# Designing a minibinder against an Actinomadura DUF5753 protein

The target is a DUF5753 domain-containing protein from Actinomadura, and the sequence used may cover just one domain. Its binding site consists of several strands flanked by loops and helices.

Target sequence: MTRRTDKKKAYWDKGDSLLAWTVIDEAVLARPVGGAEVMRKQLEHLLELATLSHVSLRVVPFSSGEHMGLDGSMQIFGLEDRDVAYSGALNGGRLIETPGEVRELSITSDRIGVKAASEEAAREIVEQYLERYT

The binder has 65 residues, forming three helices and one strand that pairs with the target's strands through backbone hydrogen bonds.

Starting binder: SPVERAKPALSRPPSGVYQVISGPALLEFLGIDPEDYESSSEVRREALRLLREAHREVVEARRRR

All structures and binding effects here are computed by a model rather than measured. Each candidate is made from the best design so far and compared with it, and replacements are always in the binder.

## The third helix and the loop before it

What happens when Ser40, in the third helix, changes to Arg?

Result: Predicted affinity is higher, and Arg40 is carried forward. Serine has no lasting contact, whereas the longer arginine lies against target Tyr11 and hydrogen-bonds to the backbone of target Ala10, despite the like charge of target Lys14 nearby. The binder also shifts, bringing its Leu10 onto target Tyr86, so the benefit may not be purely local.

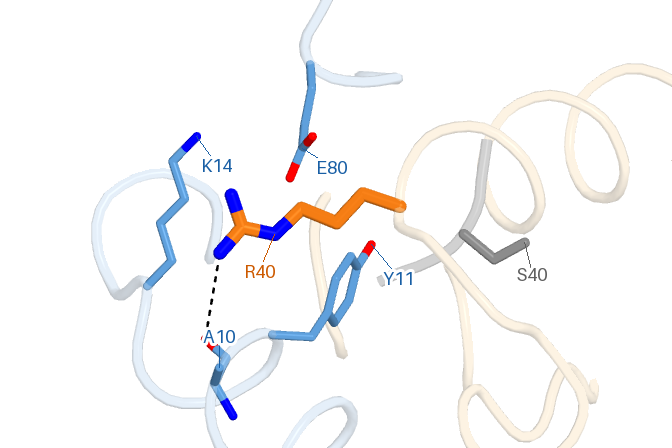
Ser40 to Arg near target Ala10, Tyr11 and Lys14, with the old binder overlaid on the new pose (old side chain gray, new orange, target blue). Throughout, dashed lines are the polar contacts of just the one model drawn; the text goes by what most predictions agree on, which may be fewer bonds.

How does Arg52 to Phe, farther along that helix, fare?

Result: It ranks far lower and is dropped. Arg52 forms a salt bridge with target Glu97 and rests on target Leu95. The model cannot place the variant reliably, but a ring's inability to form that bridge is a plausible cause.

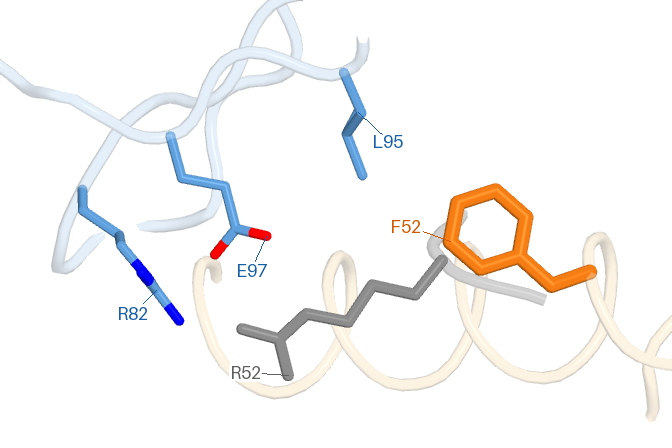
Arg52 to Phe, overlaid on the earlier pose, near target Arg82, Leu95 and Glu97.

Does lengthening an acid in the preceding loop, Asp36 to Glu, matter?

Result: The ranking is about the same, and Asp36 stays. Aspartate only grazes target Arg4, and glutamate finds no steady partner, suggesting that this position contributes little.

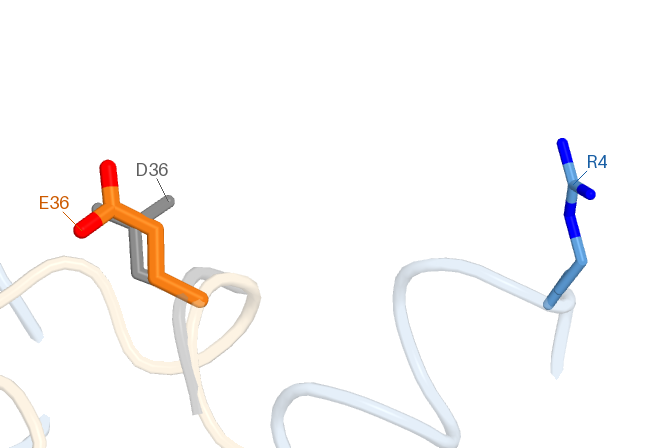
Asp36 to Glu near target Arg4.

## The strand and the surrounding loops

What comes of combining Val17 to Gln in the strand, Glu38 to Ser in a loop and Arg40 to Ile in the third helix?

Result: The predicted effect is strongly negative, and none is kept. Beforehand, Val17 touches target Val28, Glu38 forms a salt bridge with target Lys7, and Arg40 meets target Tyr11. The candidate has no dependable pose, and the loss cannot be assigned to one replacement.

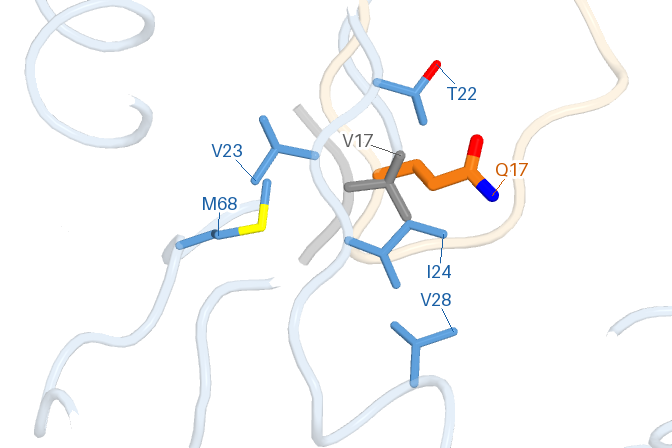
Val17 to Gln near target Val23, Ile24 and Val28.

What about the loop replacement Asp33 to Glu?

Result: It scores below the best design so far and is set aside. Asp33 only brushes target Lys8, and the variant's placement is uncertain, so the contacts do not explain the drop.

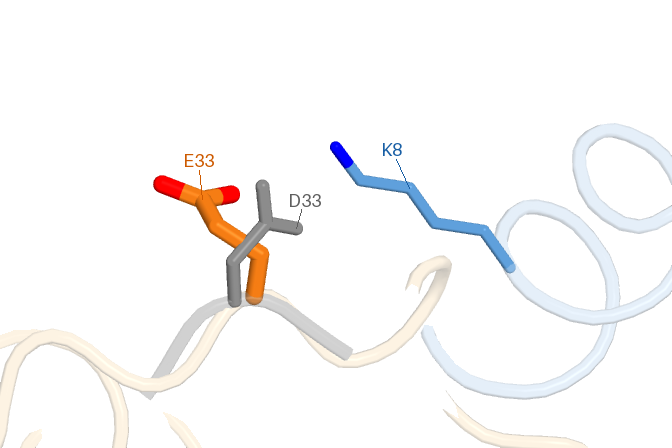
Asp33 to Glu, overlaid on the earlier pose, near target Lys8.

How do Pro14 to Lys in a loop, Val20 to Ala in the strand and Leu48 to Met in the third helix perform together?

Result: Predicted affinity is much lower, and all are discarded. The original residues make nonpolar contacts: Pro14 with target Val28, Val20 with target Trp21 and Ile76, and Leu48 with target Leu79. Disturbing this packing may be the cost, though no reliable pose emerges to show it.

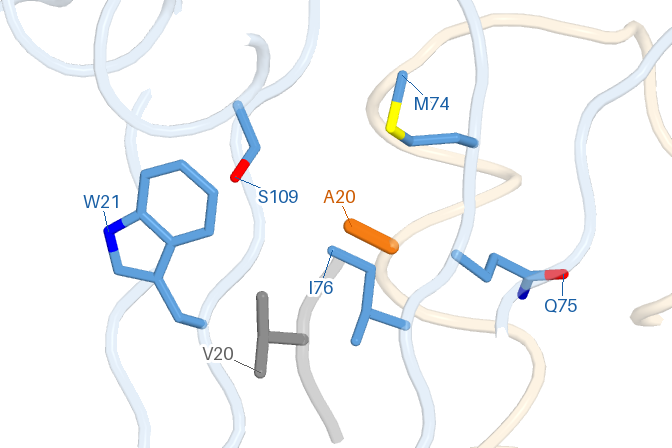
Val20 to Ala, overlaid on the earlier pose, near target Trp21 and Ile76.

What does Ser22 to Tyr do, just past the strand?

Result: The predicted effect is neutral, so Ser22 remains. Both residues touch target Gly78 and make a backbone hydrogen bond with target Leu19. The ring adds packing against that leucine, while binder Glu38 loses its salt bridge to target Lys7.

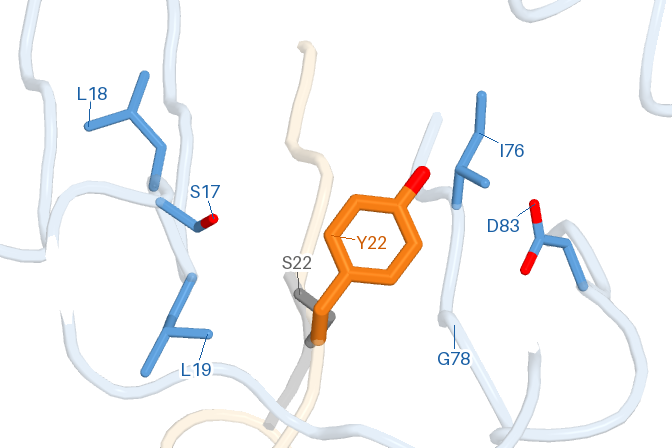
Ser22 to Tyr near target Leu18, Leu19 and Gly78.

And Gly16 to Ile, just before the strand?

Result: This candidate ranks lower and is not kept. Gly16 makes a backbone hydrogen bond with target Asp25. The variant cannot be positioned with confidence; a side chain may crowd this spot or disfavor a backbone shape that glycine adopts easily.

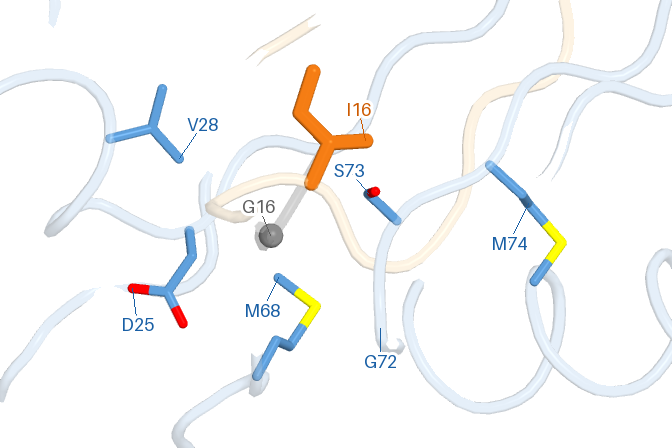
Gly16 to Ile, overlaid on the earlier pose, near target Asp25, Val28 and Gly72.

What follows from Ala9 to Gln in the first helix, Pro24 to Ile in the second and Pro34 to Ile in a loop?

Result: Predicted affinity is essentially unchanged, and none is adopted. Position 9 gives up a marginal contact with target Gln75, position 24 still rests on target Trp12, and position 34 trades target Lys8 and Trp12 for Tyr11. One set of nonpolar contacts seems to substitute for another.

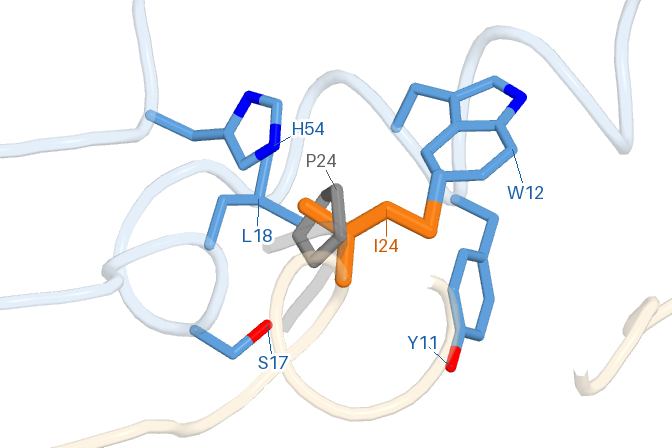
Pro24 to Ile near target Tyr11, Trp12 and Leu18.

Does moving a side-chain branch, Ile21 to Leu in the strand, make a difference?

Result: The predicted effect is positive, and Leu21 joins the design. It retains the backbone hydrogen bonds to target Ile76 and Gly78 and the packing against target Phe77, and also reaches target Ala20. Its shape probably fits this nonpolar patch better, outweighing a few polar contacts lost elsewhere.

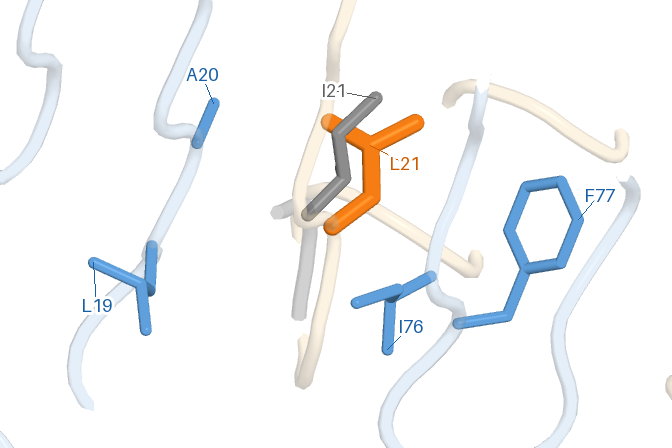
Ile21 to Leu near target Ala20, Ile76 and Phe77.

How does a charged residue before the strand, Gly16 to Glu, compare?

Result: Predicted affinity is lower, so glycine stays. Glutamate gains contacts with target Met68 and Leu70, but sits near the like charge of target Asp25 and loses the backbone hydrogen bond to target Gly72. Since uncharged isoleucine also ranks lower, repulsion is probably only part of the problem.

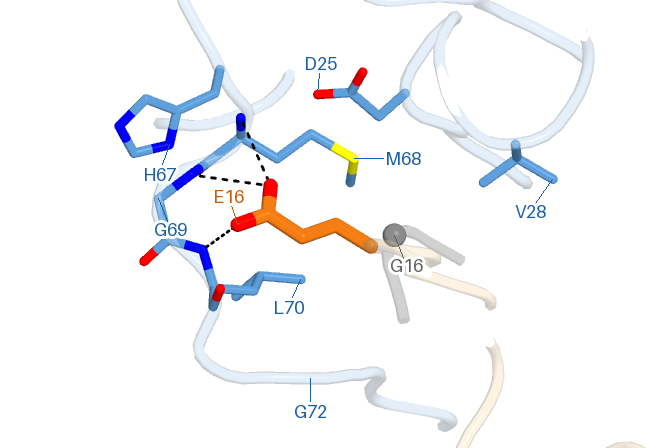
Gly16 to Glu near target Asp25, Met68, Leu70 and Gly72.

## Charged and polar contacts across the site

What is the effect of Glu35 to Asp in a loop together with His55 to Asp in the third helix?

Result: The pair scores above the best design so far, and both are kept. Where Glu35 has no steady partner, Asp35 forms a salt bridge with target Lys8 and a backbone hydrogen bond to target Arg4. Asp55 preserves histidine's packing against target Arg94 and Leu95 and adds a hydrogen bond to that leucine's backbone. Either replacement, or both, could be responsible.

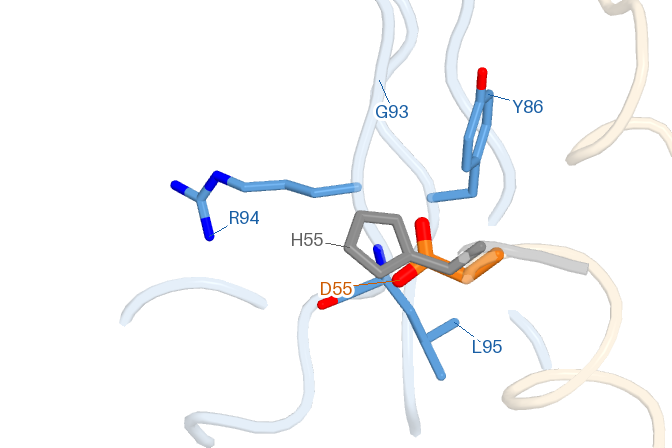
His55 to Asp near target Tyr86, Arg94 and Leu95.

What if the loop replacements Pro13 to Arg and Asp35 to Gly accompany Leu48 to Glu in the third helix?

Result: The candidate ranks far lower and is dropped. Arg13 loses proline's packing against target Ser73 and Tyr86, and Gly35 gives up the salt bridge to target Lys8. Glu48 still touches target Leu79 and gains a bridge to target Arg82, apparently without making up the difference.

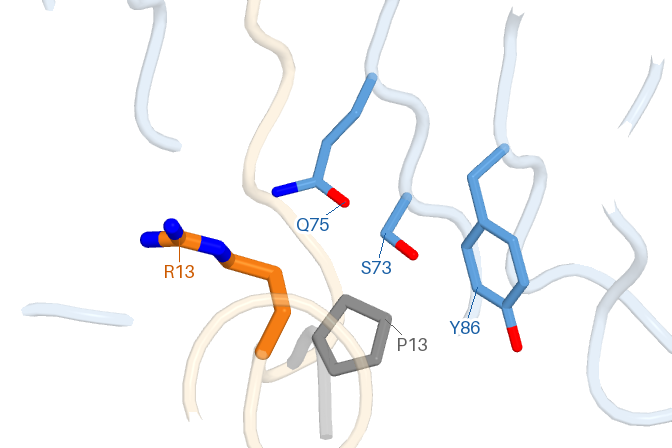
Pro13 to Arg near target Ser73, Gln75 and Tyr86.

How does the design respond to Gln19 to Tyr in the strand, Ser22 to Asn just beyond it and Arg44 to Lys in the third helix?

Result: Predicted affinity is far lower, and none is retained. Gln19 hydrogen-bonds to target Thr22 and Gln75, while Arg44 forms salt bridges with target Glu80 and Asp81. A bulky ring may not fit glutamine's place, but without a trustworthy pose the cause remains open.

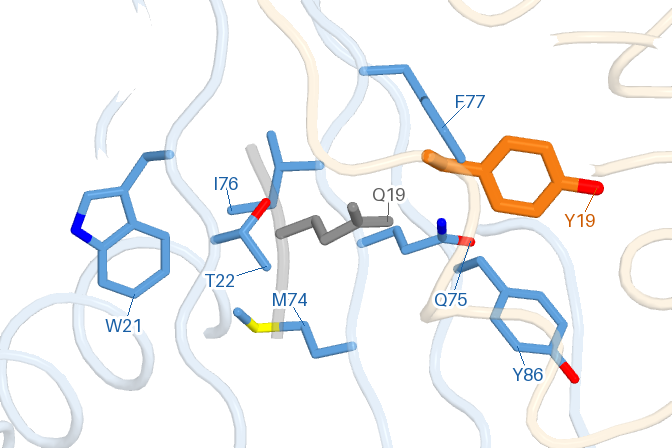
Gln19 to Tyr, overlaid on the earlier pose, near target Thr22 and Gln75.

What about Ala9 to Leu in the first helix, with Arg44 to Glu and Asp55 back to His in the third?

Result: This scores far below the best design so far and is discarded. Glu44 puts a negative charge beside target Glu80 and Asp81, turning salt bridges into likely repulsion. His55 loses the hydrogen bond to the backbone of target Leu95, and position 9 has no steady contact either way. The charge reversal is a likely contributor, though it is not tested alone.

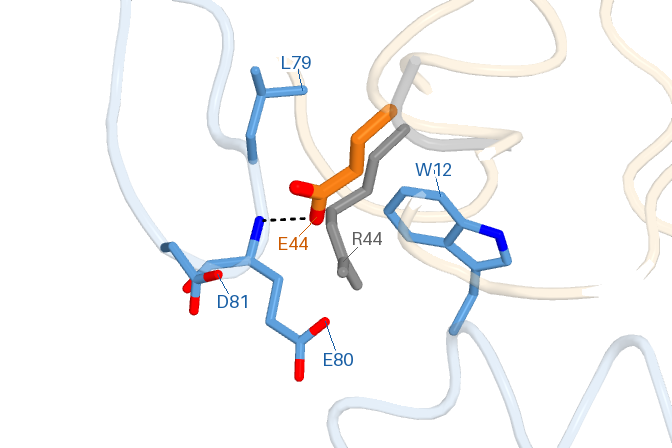
Arg44 to Glu near target Leu79, Glu80 and Asp81.

## The strand and the helices

How do Gln19 to Met in the strand and Arg62 to Leu near the third helix's end fare?

Result: The predicted effect is strongly negative, so neither is kept. Met19 maintains the backbone pairing but loses glutamine's hydrogen bonds to target Thr22 and Gln75. Position 62 only skims target Gly92 before and after, which makes position 19 the likelier cause.

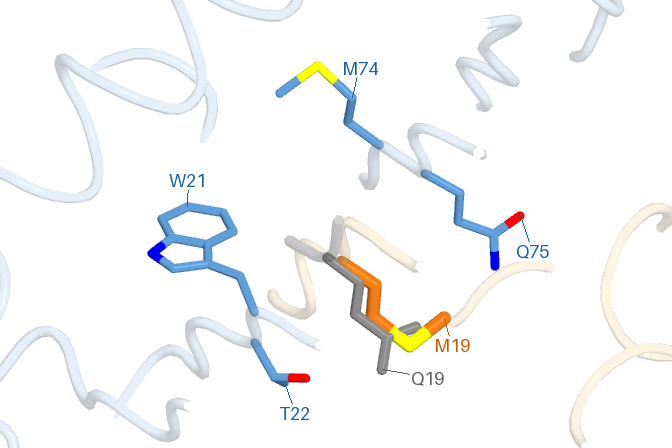
Gln19 to Met near target Thr22, Met74 and Gln75.

What happens with Gly16 to Asp before the strand and Ala47 to Val in the third helix?

Result: The pair ranks much lower and is set aside. Ala47 has only a faint contact with target Leu79, and the variant yields no reliable pose. The outcome fits a preference for glycine at position 16, although Val47 may contribute.

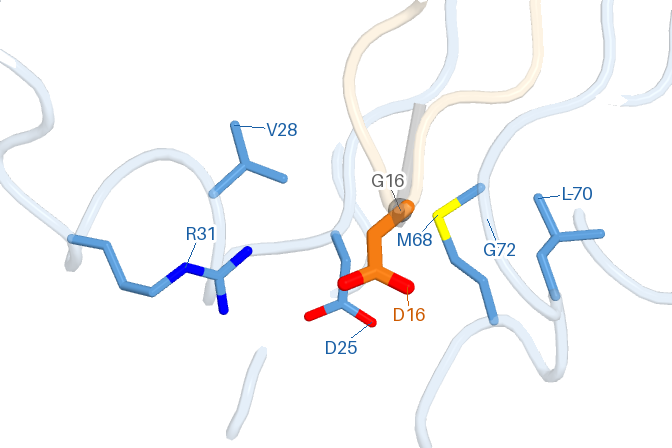
Gly16 to Asp near target Asp25, Met68 and Gly72.

What do Pro8 to Thr in the first helix, Val20 to Arg in the strand and Glu53 to Arg in the third helix do together?

Result: Predicted affinity is higher, and all three are kept. Arg20 preserves valine's backbone pairing and its packing against target Trp21 and Ile76. It also reaches target Ser106 and Ser109 with hydrogen bonds and target Asp110 with a salt bridge. Positions 8 and 53 have no steady contacts before or after, so Arg20 is the probable contributor, though it is not isolated.

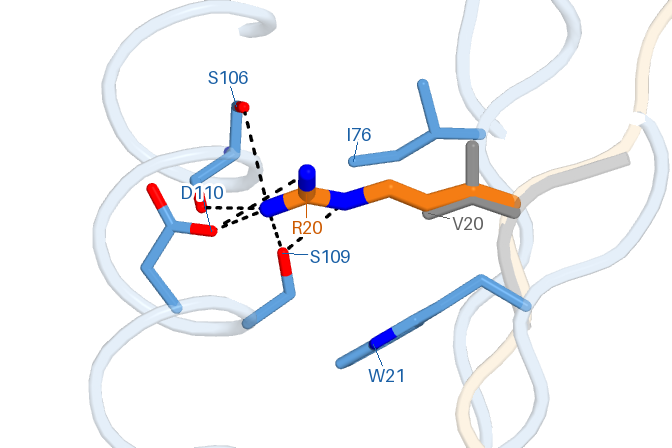
Val20 to Arg near target Trp21, Ile76, Ser106, Ser109 and Asp110.

## The interface as a whole

This last candidate is the best overall and ranks far higher than the start, with a confidently predicted interface. It carries Pro8 to Thr, Val20 to Arg, Ile21 to Leu, Glu35 to Asp, Ser40 to Arg, Glu53 to Arg and His55 to Asp.

Final binder: SPVERAKTALSRPPSGVYQRLSGPALLEFLGIDPDDYESRSEVRREALRLLRRADREVVEARRRR

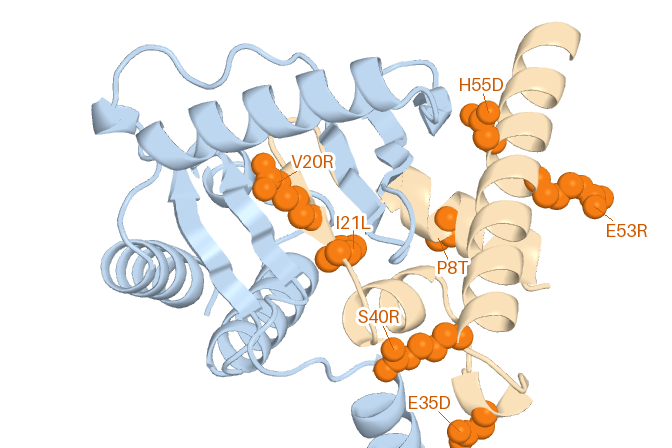
The final complex, with the target pale blue, the binder pale orange and side chains that differ from the start as orange spheres.

The predictions favor a binder whose residues 16 to 22 pair with the target's backbone. Along this stretch they prefer glycine at 16, a hydrogen-bonding glutamine at 19 and leucine at 21 against target Ala20 and Phe77. Position 20 appears to suit arginine, which packs with its stem and reaches target Asp110 with its tip.

Around the strand, the favored design covers target Leu79, Phe77 and Leu95 with binder Leu48 and Leu51. Binder Arg40, Arg44 and Arg52 meet target Glu80, Asp81 and Glu97 respectively, binder Asp35 faces target Lys7 and Lys8, and binder Asp55 hydrogen-bonds to the backbone of target Leu95.

The predictions argue against adding a side chain at 16 or exchanging Arg52 for a nonpolar ring. Less certainly, because these replacements come in groups, they disfavor losing glutamine's hydrogen bonds at 19, shrinking residue 20 or placing an acid at 44.